A binder for the DUF2487 family protein from Brevibacillus faced a mixed surface: a helix with exposed hydrophobic side chains, surrounded by charged and polar groups and flanked by strands. Covering the greasy parts meant also accommodating neighbors that are costly to strip of water. All structures and binding outcomes here were computed rather than measured.

Target sequence, possibly a single domain: MQWNVEELQGFEAVRPYYDSAILPHYIFDKKLSIATNATRMGYLSSLAMAVEQRLKGRIVLFPLMYQIKEDAAGPNEIQLPNEFDYHFILRFSGIDVHLPQYQDVDTHVEFLTISDEDLESEIRFQITCDVLYQEILQIWQKHKR

Starting minibinder: NSYDEATRNFFKSIAKLVKKEIKKHIDDDDDGDDDELMEKVGEILRIGLKQYVKLMRRLRERQ

The two are predicted to dock like this:
């Protein structure tokens, strides 16, 4: 399910079928140009959308969430909606991201990482989408039993 | 076995990418450039094998 008004108007009626969320999460890197940050944000958003399209159910795709890292910042802490049994946090590798210490223990939180190499071509985009798709399927299969 | 199923599904997806490139090559009515097709297929397979190894490592780490 995509994050738009048309698809989400009926969400409460179908909520039990959507136990999972994809949460694209980006940390703005002050060392990179605005254009480079925008390109990485756009790639992450497009990839999350493509993964949701392949799964075609069970998943609510959230809009891209971003943080701007402060100079004296502590750990990059992500806040979850906690409306789902599974939260798949899609992010770039190499940036340390932490959950709040009081996170609900009944939720599964999984970090799905990509690298900057993955932006180099459409072929790499499609294969990265396949990797993420398979990771999600395997996480779901592991917890079925 | 979850590894066997992930392997089959991943390489089915890679095969789809290869088939899509072959179809585009045939549909473009371009008989003279099979070497460009082979380069694209080679890239898909190379990247695919690298990403498969990464996938298997990640799945093992979640065990």
């Amino acid at each position: 399910m995509q994050w738009n008004v048309e698809e989400l108007q009926g969400f409460e009626a179908v909520r039990p079928y959507y136990d999972s969320a994809i949460l694209p999460h980006y940390i703005f890197d002050k060392k990179l140009s605005i254009a480079t940050n925008a390109t990485r944000m756009g790639y992450l958003s497009s990839l999350a959308m493509a993964v949701e399209q392949r799964l075609k159910g069970r998943i609510v795709l959230f809009p891209l969430m971003y943080q701007i890292k402060e100079d004296a910042a502590g750990p990059n802490e992500i806040q979850l909606p906690n409306e789902f049994d599974y939260h798949f946090i899609l992010r770039f590798s190499g940036i340390d991201v932490h959950l709040p210490q009081y996170q609900d223990v009944d939720t599964h939180v999984e970090f799905l990482t990509i690298s900057d190499e993955d932006l180099e071509s459409e072929i790499r985009f499609q294969i990265t989408c396949d990797v993420l798709y398979q990771e999600i399927l395997q996480i779901w299969q592991k917890h079925k039993r | 076995n979850s590894y066997d199923e992930a392997t089959r599904n991943f390489f089915k997806s890679i095969a789809k990418l290869v088939k899509k490139e072959i179809k585009k090559h045939i549909d473009d009515d371009d008989d003279g450039d099979d070497d460009e097709l082979m380069e694209k297929v080679g890239e898909i397979l190379r990247i695919g094998l690298k990403q498969y190894v990464k996938l298997m490592r990640r799945l093992r780490e979640r065990q």

The binder lay against the site with two helices. Its Phe10, Ile14, Leu17, Ile44, Ile47 and Leu55 covered the target's Ile123, Ile127 and Val131, while its Arg58 and Arg62 reached toward the strands. Each round altered the best design so far, called the parent. Replacements always refer to the binder.

## Round 1: positions 13, 43 and 58

Adding Ser13 to Ala, Glu43 to Ala and Arg58 to Leu was predicted to make binding far weaker. No reliable complex emerged. In the parent, Ser13 rested on the target's Asp130 and Glu43 on Ile123, while Arg58 hydrogen-bonded to Thr113 and formed a salt bridge with Glu135. Leucine can make neither polar interaction, a plausible but unisolated cause.

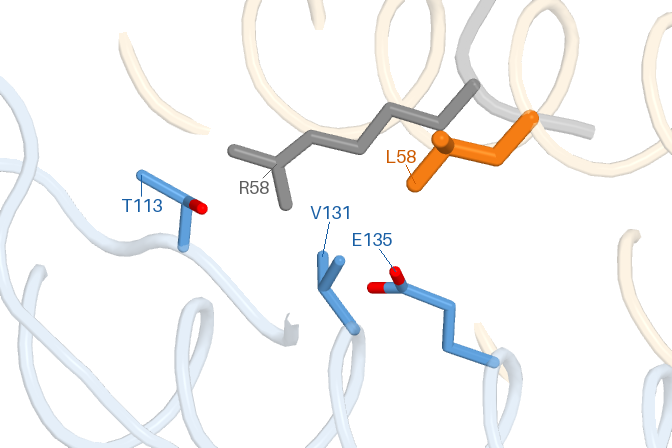
Arg58 to Leu near Thr113, Val131 and Glu135, with the old side chain gray, the new one orange and target residues blue. These views use one predicted model apiece and draw its polar contacts as dashes; the text follows the consensus of the predictions, so the two can differ.

## Round 2: positions 5, 13 and 58

Benchmarked against the parent, the variant with Glu5 to Gln, Ser13 to Asn and Arg58 to Tyr ranked far lower for predicted binding. Its placement was again uncertain. Glu5 had only grazed the target's Gln141, so suspicion fell on positions 13 and 58. Tyrosine can hydrogen-bond but offers Glu135 no positive charge.

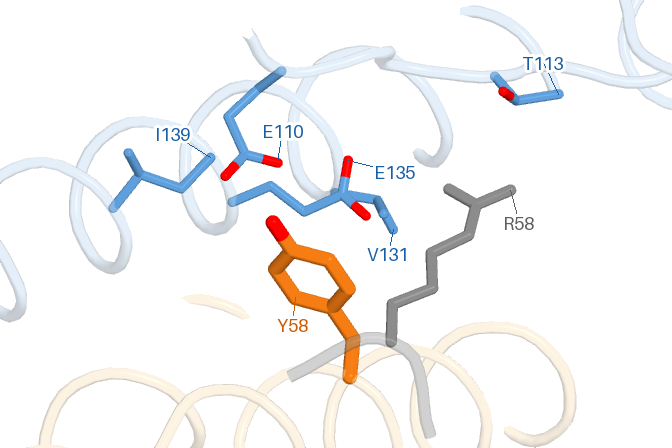
Arg58 to Tyr, with the target's Glu110, Thr113 and Glu135.

## Round 3: positions 14, 51 and 62

Modelled binding after Ile14 to His, Gln51 to Val and Arg62 to Tyr deteriorated sharply, leaving no trustworthy arrangement to inspect. Ile14 had covered the target's Ile127, Gln51 had hydrogen-bonded to Asp118, and Arg62 had paired with Glu110 and Glu135. Any of these could have mattered.

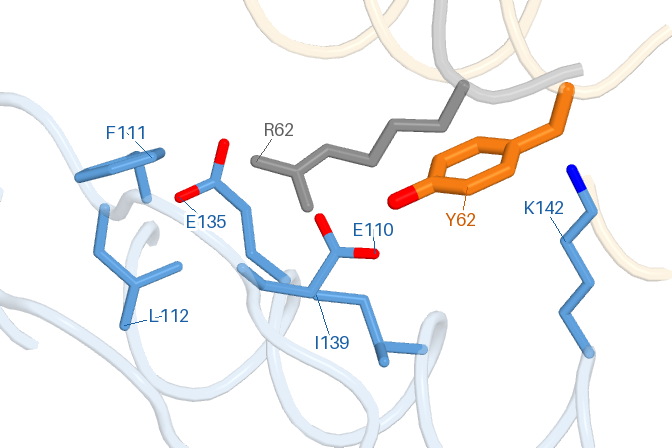
Arg62 to Tyr, with the target's Glu110, Phe111 and Glu135.

## Round 4: position 12

With Lys12 to Ala, predicted binding stayed about where it was. Neither side chain made lasting contact with the target, which probably explained the indifference. The parent was kept.

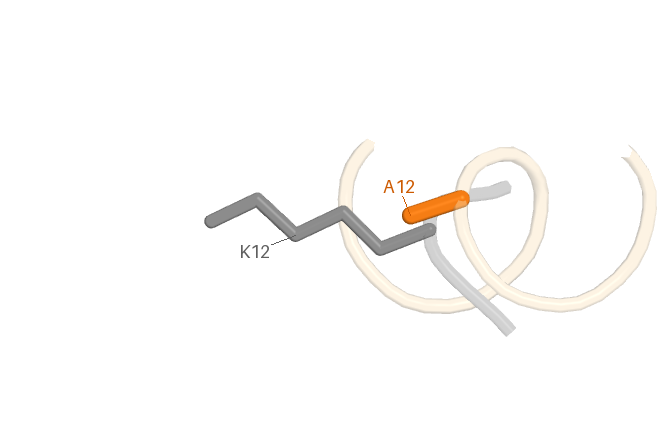
Lys12 to Ala, with no target residue close enough to draw.

## Round 5: positions 9, 43 and 47

In the variant with Asn9 to Asp, Glu43 to His and Ile47 to Leu, the binder's computed hold was essentially unchanged. Position 9 still skimmed the target's Gln134, and Leu47 covered Arg124 and Ile127 as isoleucine had. His43 left Ile123, and the binder's Gln51 lost its hydrogen bond to Asp118, so neither contact looked indispensable. The parent stayed.

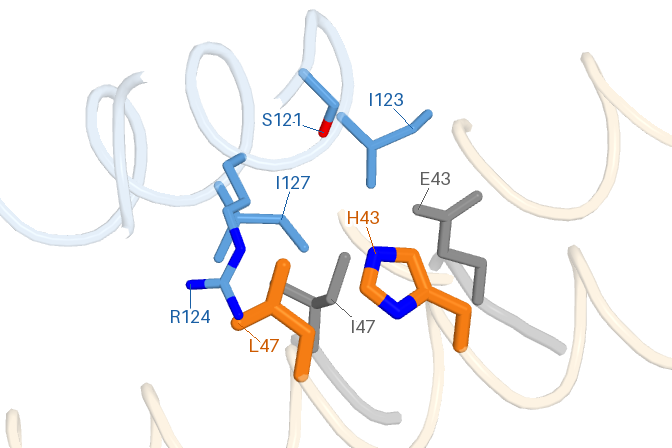
Ile47 to Leu and Glu43 to His, near the target's Ile123, Arg124 and Ile127.

## Round 6: positions 29, 39 and 50

Adding Asp29 to Gly, Glu39 to Ala and Lys50 to Glu was expected to make binding tighter. None of the old residues had steadily touched the target, but Glu50 now formed a salt bridge with its Arg124, while the binder's Gln51 let go of Asp118. Reversing a positive charge near arginine made chemical sense, though the other replacements could have contributed. This became the parent.

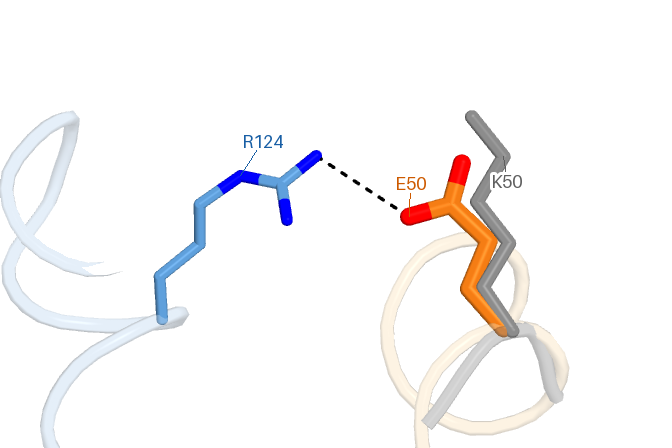
Lys50 to Glu beside the target's Arg124.

## Round 7: positions 10, 40 and 62

Against the new parent, the variant with Phe10 to His, Lys40 to Leu and Arg62 to Phe ranked lower for predicted binding. His10 hydrogen-bonded to the target's Asp130 but gave up phenylalanine's packing on Ile127 and Val131. Leu40 scarcely reached Ile123, where lysine had rested. Phe62 still lay against Ile139 but lacked the salt bridges to Glu110 and Glu135 and the hydrogen bond to Phe111's backbone. The new bond apparently could not repay these losses.

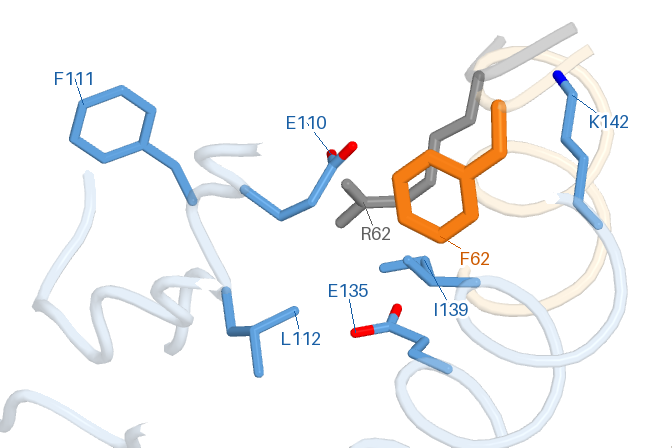
Arg62 to Phe, with the target's Glu110, Glu135 and Ile139.

## Round 8: positions 40, 51 and 58

Computed binding after Lys40 to Tyr, Gln51 to His and Arg58 to Val deteriorated greatly, and no dependable complex was found. Lys40 had lain on the target's Ile123, and Gln51 on Ile127 and Val131, where rigid rings might fit poorly. Removing Arg58, the partner of Thr113 and Glu135, again coincided with a collapse.

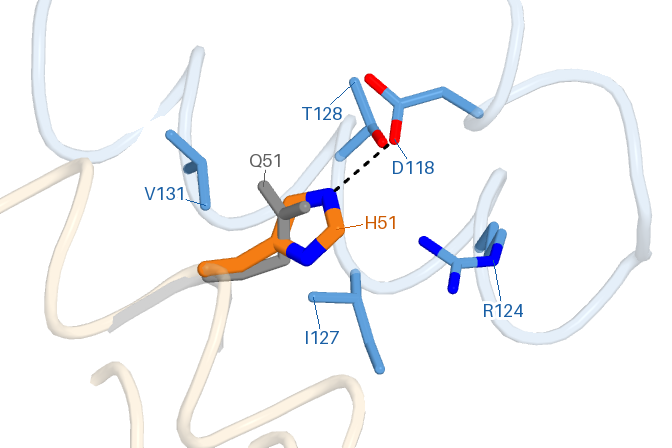
Gln51 to His, with the target's Asp118, Ile127 and Val131.

## Round 9: positions 9 and 44

With Asn9 to Gln and Ile44 to Tyr, predicted binding got much worse, and the binder's position was unresolved. Asn9 had only brushed the target's Gln134 and had tolerated aspartate earlier. The likelier cause was tyrosine's bulk where Ile44 had fitted against Ile123.

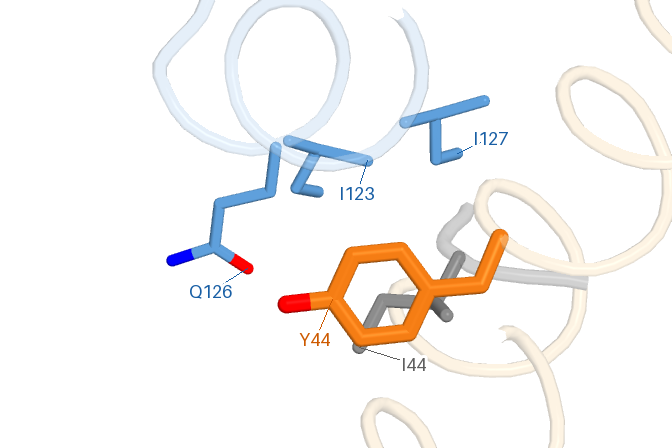
Ile44 to Tyr, with the target's Ile123, Gln126 and Ile127.

## Round 10: position 36

In the Glu36 to Asp variant, the binder's modelled hold was stronger. The replacement shortened the side chain and kept its charge, but neither form steadily touched the target, so contacts did not explain the gain. It was carried forward.

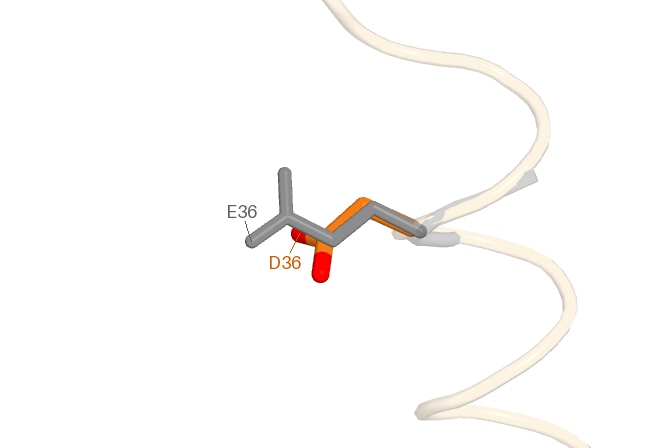
Glu36 to Asp, with no target residue within drawing range.

## Round 11: positions 14 and 54

Adding Ile14 to Met and Lys54 to Trp was predicted to weaken binding. Met14 still covered the target's Ile127, while position 54 traded a salt bridge with Glu117 for packing on Ser115. The binder's Glu43 gained a hydrogen bond to Ser121 but approached the like-charged Asp118, and its Phe10 and Leu55 slipped off Asp130 and Gln134, respectively. This suggested a less favorable seating overall.

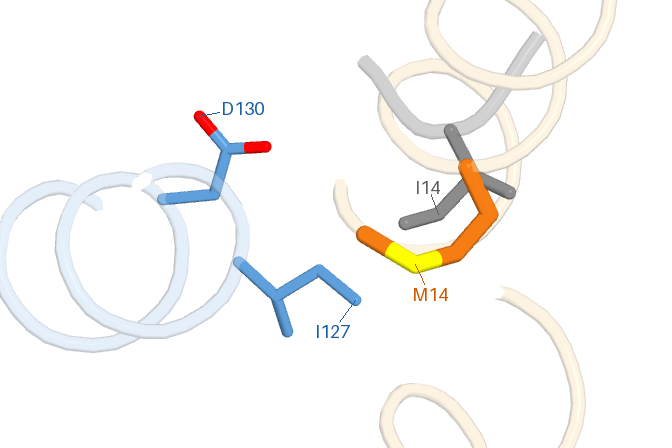
Ile14 to Met, with the target's Ile127 and Asp130.

## Round 12: position 50

The Glu50 to Gln variant ranked about level with the parent for predicted binding. Glutamate had paired with the target's Arg124 but also sat near its negative Glu117, whereas neutral glutamine hardly touched either. Attraction and repulsion may have roughly cancelled, making the salt bridge worth less than it looked. Glu50 was retained.

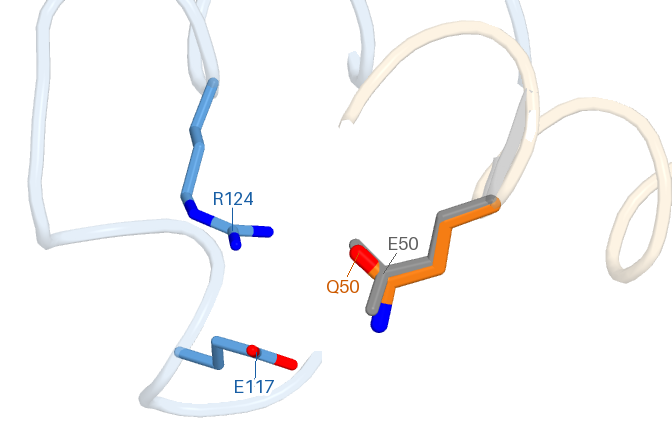
Glu50 to Gln, with the target's Glu117 and Arg124.

## Round 13: positions 3 and 51

Modelled binding after Tyr3 to Leu and Gln51 to Lys improved. Position 3 only grazed the target's Gln138 either way. Gln51 had rested on Ile127; Lys51 covered Ile127 and Val131, formed a salt bridge with Asp118 and hydrogen-bonded to Thr128. A greasy stem with a charged tip plausibly suited this boundary, despite the nearby positive Arg124 and the loss of the binder's Arg62 bond to Phe111. Both replacements entered the parent, their contributions unseparated.

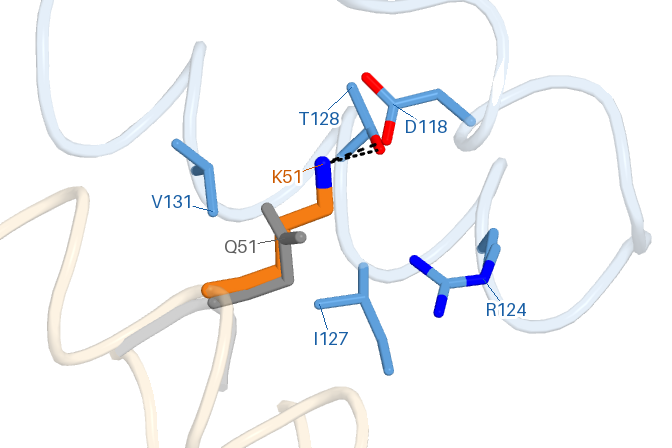
Gln51 to Lys, with the target's Asp118, Ile127, Thr128 and Val131.

## Round 14: position 55

With Leu55 to Phe, computed binding got worse. The ring met the same target residues as leucine: Val131, Gln134 and Glu135. However, the binder's Phe10 left Ile127 and its Ser2 lost hydrogen bonding to Gln138, suggesting that the extra bulk nudged the other helix out of place.

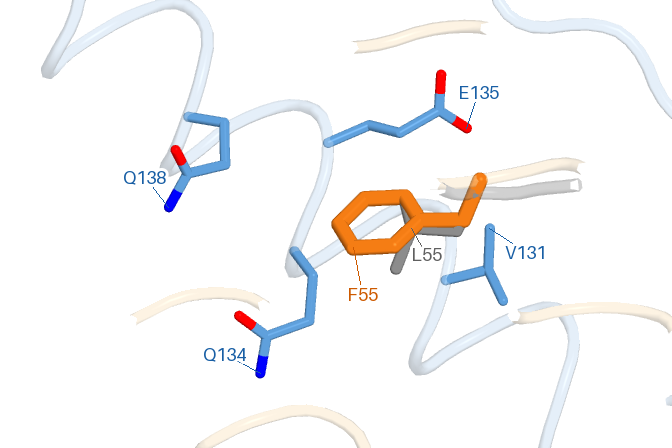
Leu55 to Phe, with the target's Val131, Gln134 and Glu135.

## Round 15: positions 2 and 50

In the variant with Ser2 to Pro and Glu50 to Tyr, the binder's predicted hold was weaker. Proline kept a backbone hydrogen bond to the target's Gln138 but lost the one from serine's hydroxyl. Tyr50 had no lasting contact. Since glutamine had been tolerated there, losing the Arg124 salt bridge alone seemed an insufficient explanation.

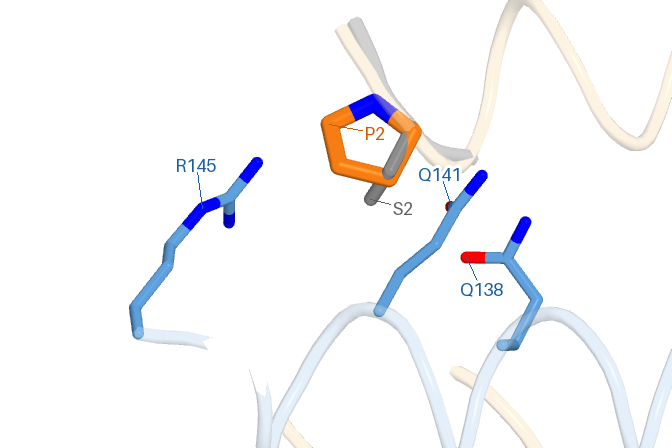
Ser2 to Pro, with the target's Gln138, Gln141 and Arg145.

## Round 16: positions 47 and 54

Adding Ile47 to Val and Lys54 to Ile was expected to tighten binding. Val47 still covered the target's Arg124 and Ile127, and position 54 made no steady contact before or after. The binder's Arg58 regained hydrogen bonds to Thr113 and its Glu43 bonded to Ser121, while its Ala6 left Gln138 and Lys51 released Thr128. A small resettling may have helped, though neither replacement was tested alone. Both were kept.

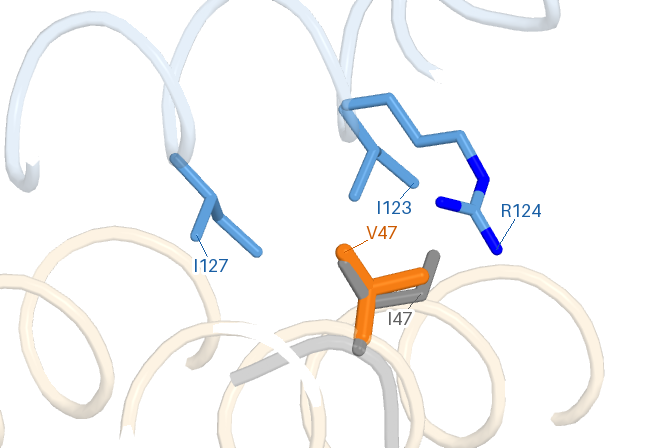
Ile47 to Val, with the target's Ile123, Arg124 and Ile127.

## What the target favored

The best design came from round 16 and combined the replacements of rounds 6, 10, 13 and 16. Its predicted binding was far better than the starting design's, with a confidently modelled interface.

Final sequence: NSLDEATRNFFKSIAKLVKKEIKKHIDDGDDGDDDDLMAKVGEILRVGLEKYVILMRRLRERQ

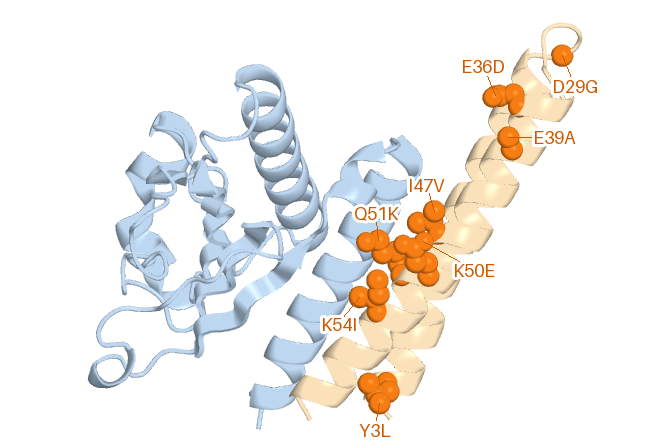
The final complex, with the target pale blue, the binder pale orange and side chains differing from the start as orange spheres.

The predictions favored hydrophobic cover for the target's Ile123, Ile127 and Val131, supplied by the binder's Phe10, Ile14, Leu17, Ile44, Val47 and Leu55. Position 47 accommodated several branched aliphatic side chains. Around that core they favored long, positive side chains: Lys51 for the target's Asp118, Arg58 for Thr113 and Glu135, and Arg62 for Glu110, Glu135 and the backbone of Phe111. At the edges, the binder's Ser2 offered a hydroxyl to Gln138, and position 50 accepted glutamate or glutamine.

The predictions argued against an aromatic ring at position 55 and probably at 44, and less certainly against histidine at 10 or 14. Every variant lacking Arg58 or Arg62 also fared worse, although always alongside other replacements, so keeping both arginines was the safer choice.